Engineer: The surface to cover belongs to a DUF5329 domain-containing protein from Ferrimonas: a helix rich in basic side chains, beside a loop carrying serines and a phenylalanine.

The target sequence is: MRLSGFALLLLFALPLRAETDPAEEAAIQYLLSQVEQSPCQFVRNGKAYDGEDARAHIERKYRYILGKGHTLDAEAFIEHAASESSFTGRDYQIQCPQQPVEPSADWLKRKLQQYRASQP

The starting minibinder, 84 residues long, is: EPSEFDRKYLELVLDKKKKKLYLRIGGEDYTFASDDVDLMAEVMKYHIPNPKILKRVKKEIAKFLKKAEKLPKNGIYVLTVRIQ

How do they meet?

Analyst: The binder's second helix lies against target R60, K61 and Y64 and reaches the target loop at S85, S86 and F87. Its third helix also meets that loop. All structures and binding effects here, however believable, are computed rather than measured.

Engineer: The starting binder is our working design. What does a step with D38->F, M40->V and I61->K do?

Analyst: It is expected to reduce affinity sharply. Binder D38, on the second helix, hydrogen bonds to target N45, S85 and Y92, which a phenylalanine side chain cannot do. Binder I61 rests against target F87, and M40 grazes it. The variant has no reliable pose, so lost hydrogen bonds and a charge beside the ring are only likely causes.

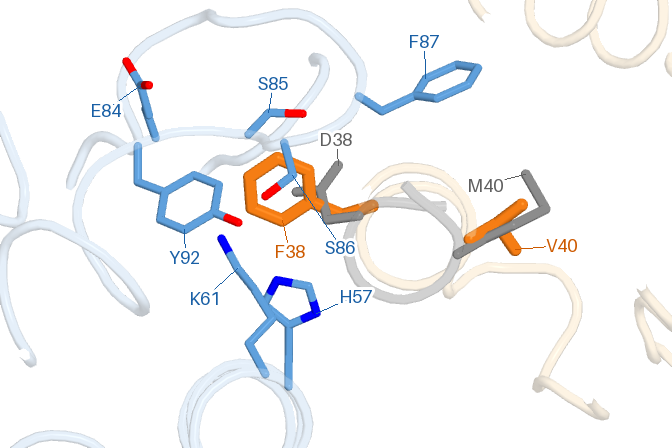
D38->F and M40->V are overlaid on the earlier pose near target S85, F87 and Y92, with old side chains gray, new ones orange and target residues blue. The close-ups each come from a single predicted structure, whose polar contacts are dashed; the text goes by what most predictions agree on, which may be fewer bonds.

Engineer: How about D35->V with E42->L?

Analyst: This pair is expected to reduce affinity. Binder D35, in a loop, only brushes target Y49, but E42 on the second helix lies against target K61 and Y64 and hydrogen bonds to target S86. Leucine cannot supply that bond, which may matter, though the new contacts are uncertain.

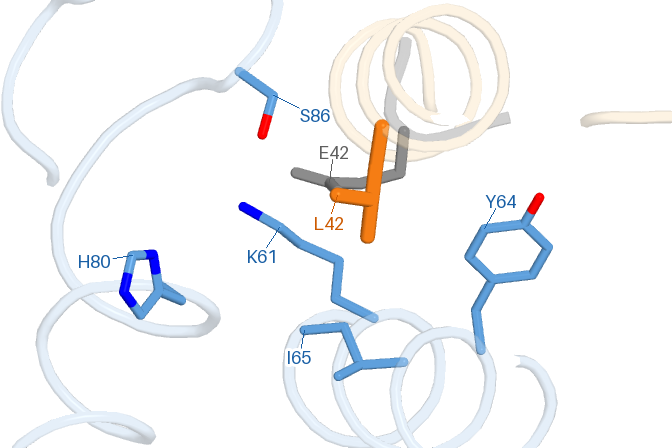
E42->L is shown with target K61, Y64 and S86.

Engineer: And D36->H, K58->W and I61->W?

Analyst: A large drop in affinity is predicted. Binder loop residue D36 forms a salt bridge with target R60. On the third helix, K58 bonds to the backbone of target S86, and both K58 and I61 touch target F87. No dependable pose emerges; histidine probably weakens the charge pairing, and two tryptophans may crowd the loop.

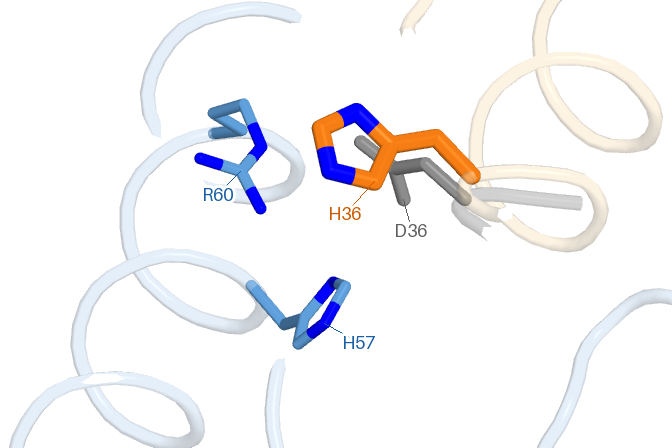
D36->H is shown beside target H57 and R60.

Engineer: What follows from V37->Y, E42->V and I61->Y?

Analyst: Together they are expected to reduce affinity greatly. Binder V37 and I61 meet target F87 from different helices, and tyrosines may be too large there. Valine also lacks the carboxylate that E42 offers target S86. The variant cannot be placed with confidence, and these causes cannot be separated.

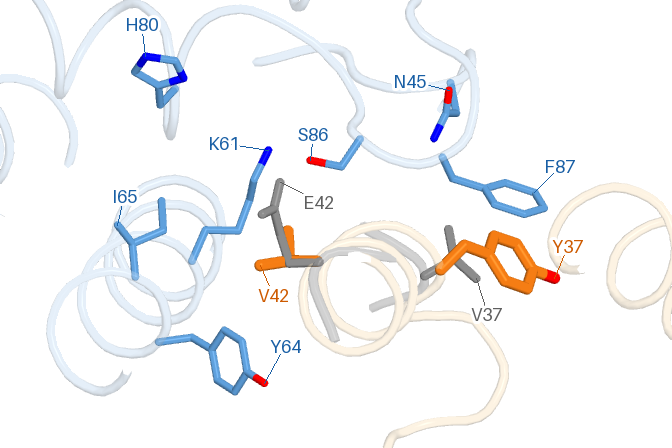
E42->V and V37->Y appear with target K61, Y64, S86 and F87.

Engineer: What about D38->Y and Y46->E?

Analyst: Predicted affinity falls steeply. Tyrosine has a hydroxyl, but is probably too long to reproduce the hydrogen bonds of binder D38. Further along that helix, Y46 leans on target K68. Glutamate could in principle pair with that lysine, but there is no trustworthy pose to support this.

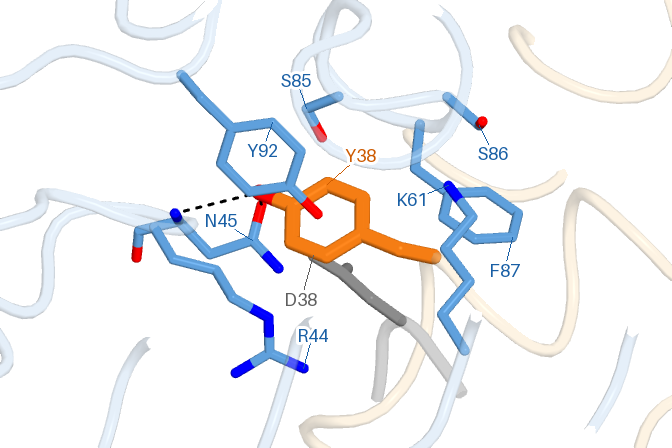
D38->Y is drawn among target N45, S85 and Y92.

Engineer: Suppose the edits are V37->L and D38->H.

Analyst: They are expected to reduce affinity substantially. Leucine adds bulk where binder V37 meets target F87, and histidine puts a mostly neutral ring in place of a compact hydrogen bond acceptor. Either could spoil the fit, and the binding geometry is unresolved. The working design remains the starting one.

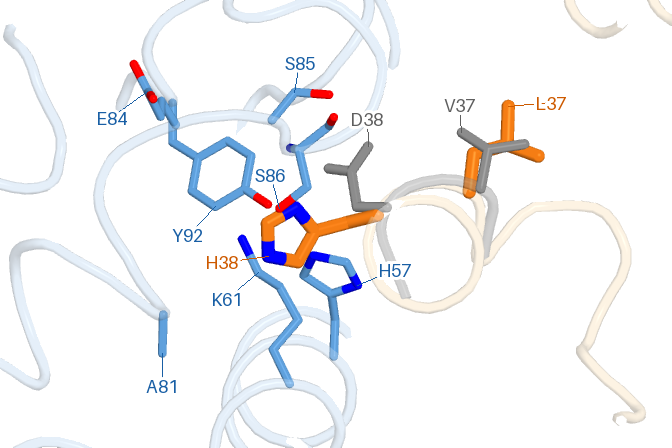
D38->H and V37->L are overlaid on the earlier pose near target H57, S85 and Y92.

Engineer: What do E1->Q, L14->Y and A62->M do?

Analyst: They are expected to enhance affinity, and all three enter the working design. Binder positions 1, at the chain's start, and 14, in the first strand, have no lasting target contact before or after. Position 62, on the third helix, touches target F87 as either residue, but flexible methionine may cover the ring better. Binder D38 also gains a hydrogen bond to the backbone of target F87. No single edit can take the credit.

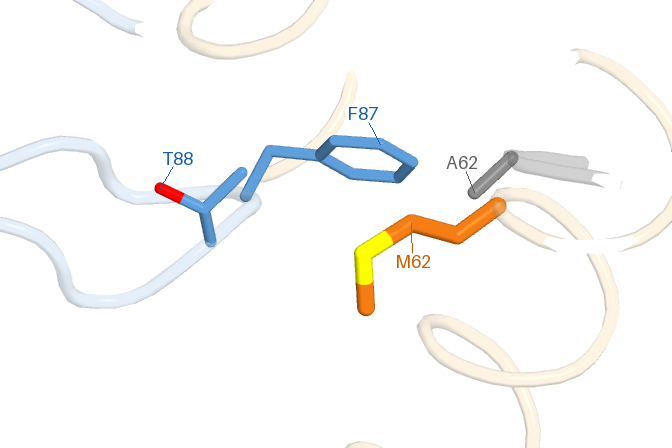
A62->M is shown with target F87 and T88.

Engineer: From there, what of V37->L, A41->Q and M62->L?

Analyst: This step is expected to reduce affinity markedly. All three binder positions touch target F87, and A41, on the second helix, also sits against target S86. Glutamine may not fit where a methyl group did, while the leucines reshape the surface facing the ring. With no reliable pose, that remains an inference.

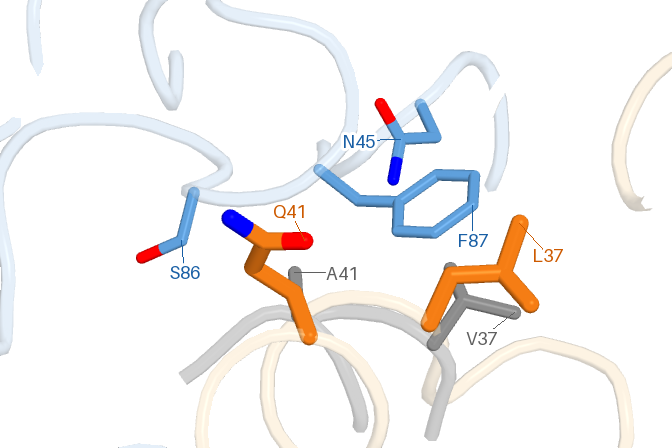
A41->Q and V37->L appear beside target N45, S86 and F87.

Engineer: How do Y46->S and K66->E fare?

Analyst: The pair is expected to enhance affinity, so both are kept. Binder S46 retains the contact with target K68, and now also touches and hydrogen bonds to target Y64. Its shorter side chain may let the helix settle differently: binder M44 and L65 come against target F87, while D38 loses contact with target H57. Binder position 66, on the third helix, makes no steady contact either way, though its charge reversal could contribute near this basic surface.

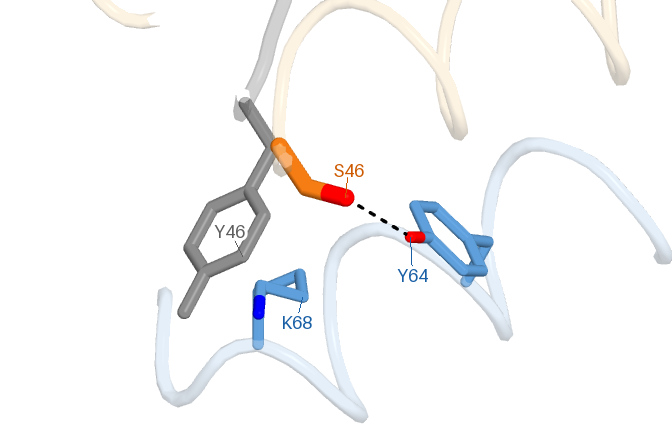
Y46->S is drawn with target Y64 and K68.

Engineer: And I61->A by itself?

Analyst: Predicted affinity rises, and the edit joins the working design. Alanine still touches target F87, while binder M40 takes over from M44 against that ring. Trimming the branched isoleucine plausibly lets the ring seat better between the helices. That fits the losses with lysine, tryptophan and tyrosine here, although each came with other edits.

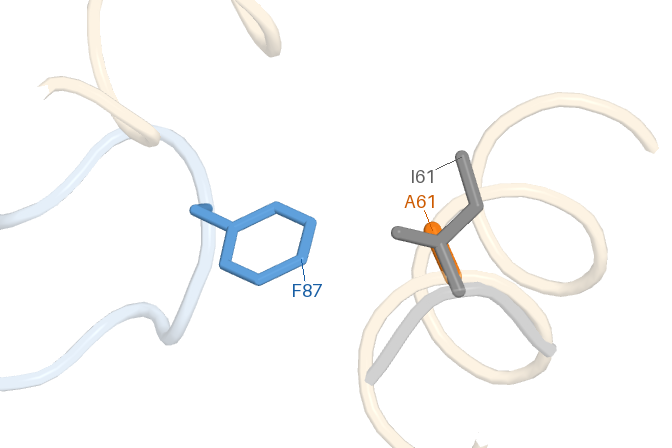
I61->A is shown beside target F87.

Engineer: What happens with D35->E and L39->F?

Analyst: They are expected to reduce affinity severely. In the working design, binder D35 now forms a salt bridge with target K47 and a hydrogen bond with target Y49. On the second helix, L39 lies against target R60 and Y64. Glutamate keeps the charge but extends its reach, and phenylalanine needs more room. Either might disturb the fit; no convincing pose is available to decide.

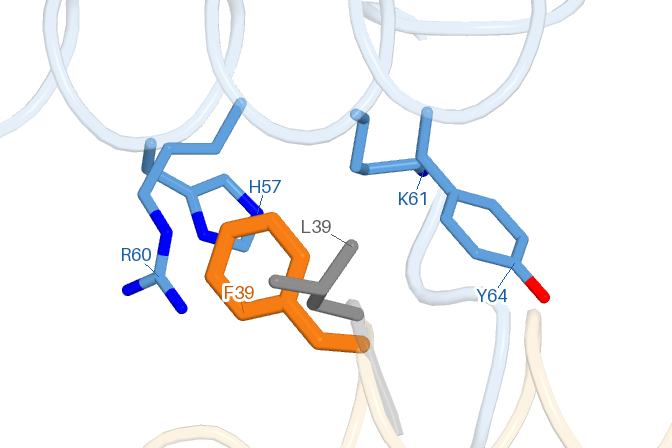
L39->F appears among target H57, R60, K61 and Y64.

Engineer: Consider V37->F, D38->H and E42->T.

Analyst: Much weaker binding is predicted, with no clear docking geometry. Binder D38 and E42 both hydrogen bond to the target loop, and this step removes both carboxylates while adding a bulky ring beside target F87. All three changes are plausible contributors.

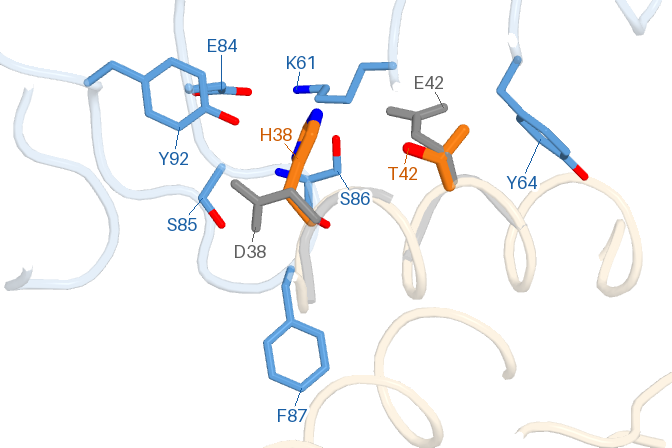
D38->H and E42->T are overlaid on the earlier pose near target K61, S85, S86 and Y92.

Engineer: What about E11->R, V57->A and L65->F?

Analyst: This set is expected to enhance affinity and is carried forward. Binder positions 11, in the first strand, and 57, in the third helix, have no persistent target contact in either form. Position 65, further along that helix, keeps touching target F87, now with an aromatic side chain. Better packing between the rings is plausible, but the other edits may help indirectly.

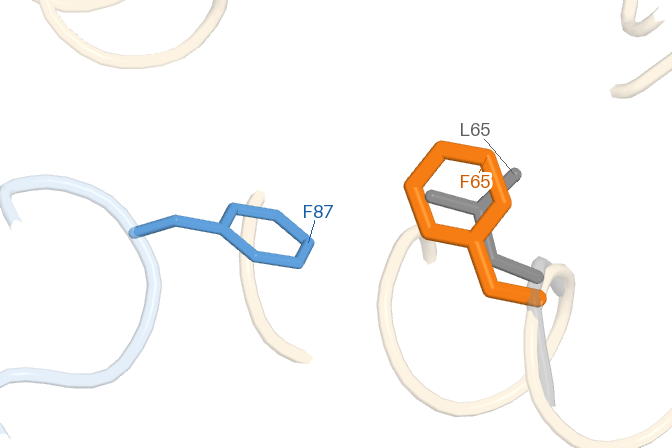
L65->F is drawn next to target F87.

Engineer: And M62->A together with F65->L?

Analyst: Restoring those starting residues is expected to reduce affinity. Both smaller side chains still reach target F87, so the contacts alone do not explain the loss. At least one of the larger binder residues evidently helps, perhaps by burying more of the ring, and both stay.

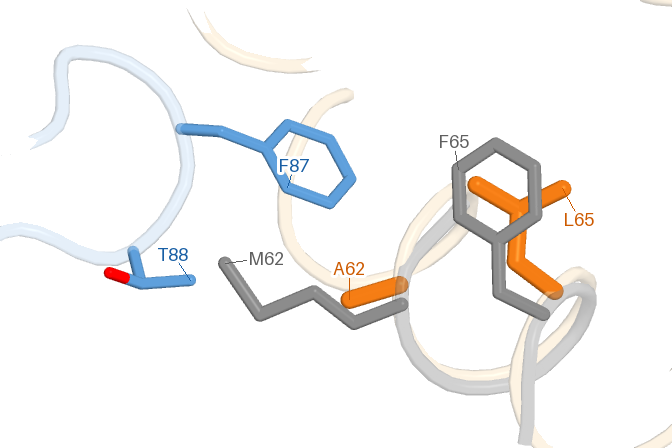
M62->A and F65->L are shown with target F87 and T88.

Engineer: What comes of M40->R, E42->I and M62->I?

Analyst: Expected affinity drops a long way. Both binder methionines lie against target F87. Arginine brings charge into that nonpolar cluster, isoleucine at 62 is less flexible, and isoleucine at 42 cannot bond to target S86. The variant's placement is too uncertain to say which matters most.

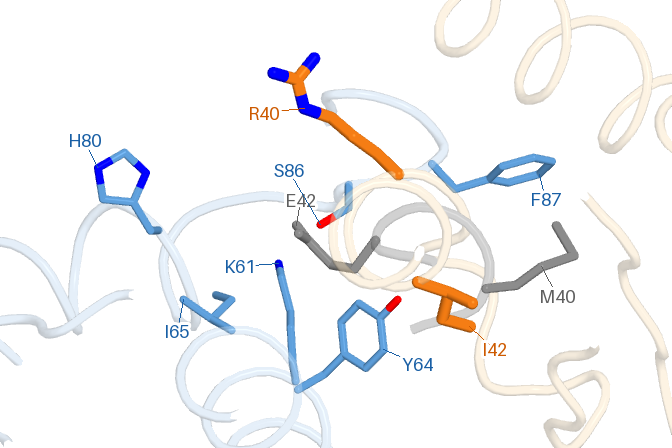
E42->I and M40->R are overlaid on the earlier pose near target K61, Y64, S86 and F87.

Engineer: How does S46->Q do alone?

Analyst: It is expected to reduce affinity. Binder S46 at this stage both touches and hydrogen bonds to target Y64. Glutamine keeps the bond, but rests against target K68 instead, as the original tyrosine did. This suggests that a close fit to target Y64 matters beyond the hydrogen bond itself.

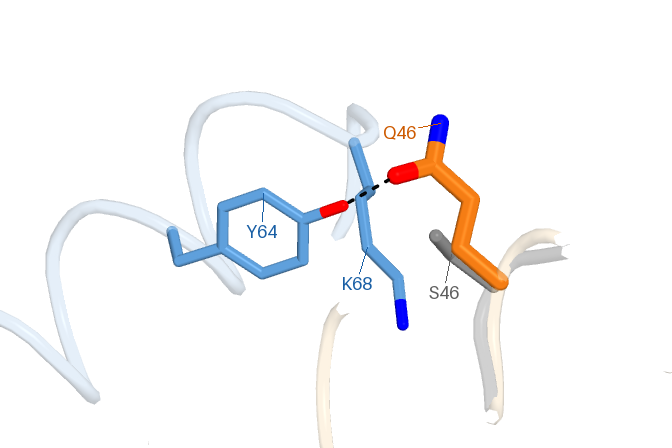
S46->Q appears with target Y64 and K68.

Engineer: And D35->L?

Analyst: That edit is expected to reduce affinity. Leucine loses the salt bridge to target K47 and the hydrogen bond to target Y49, and finds no stable contact in exchange. Binder D38 also loses its bond to the backbone of target F87, so D35 may help position the neighbouring helix.

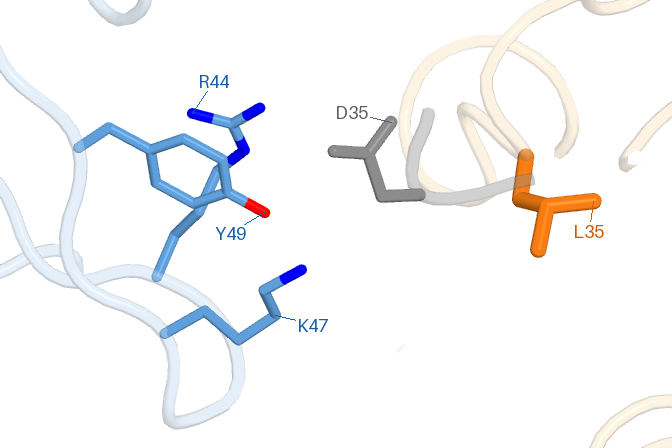
D35->L is shown near target R44, K47 and Y49.

Engineer: Which design comes out best overall?

Analyst: The working design, with E1->Q, E11->R, L14->Y, Y46->S, V57->A, I61->A, A62->M, L65->F and K66->E. Together these are expected to enhance affinity greatly over the start, and the interface is predicted with confidence.

Its sequence is: QPSEFDRKYLRLVYDKKKKKLYLRIGGEDYTFASDDVDLMAEVMKSHIPNPKILKRAKKEAMKFFEKAEKLPKNGIYVLTVRIQ

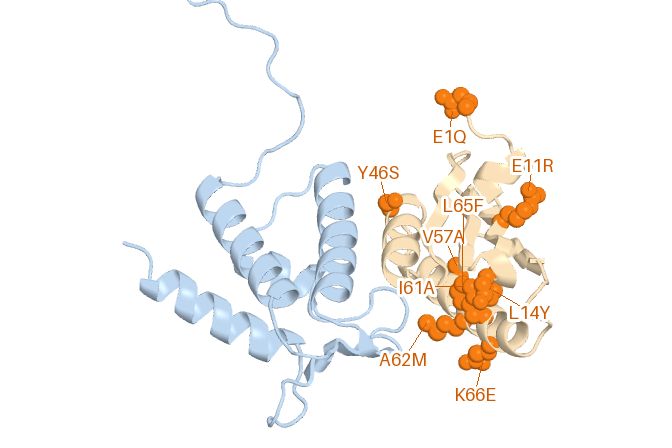
The whole final complex is shown with the target pale blue, the binder pale orange and side chains that differ from the start as orange spheres.

Engineer: So what does this target want from a binder?

Analyst: The predictions favor a fitted nonpolar pocket around target F87, built from binder V37, M40, A41, A61, M62 and F65, with K58 alongside bonding to the backbone of target S86. Size depends on position: alanine is preferred at 61, while methionine and phenylalanine are preferred as a pair at 62 and 65.

They also favor acidic binder residues beside that pocket: D35 for target K47 and Y49, D36 for target R60, D38 for target N45, S85 and Y92, and E42 for target S86. Binder L39, V43 and a small, polar S46 cover target Y64.

They argue against replacing those acids, adding bulk at binder positions 37, 39, 41 or 61, or placing charge inside the pocket. Most of those warnings rest on combined edits; the preferences isolated by single edits are aspartate at 35, serine at 46 and alanine at 61.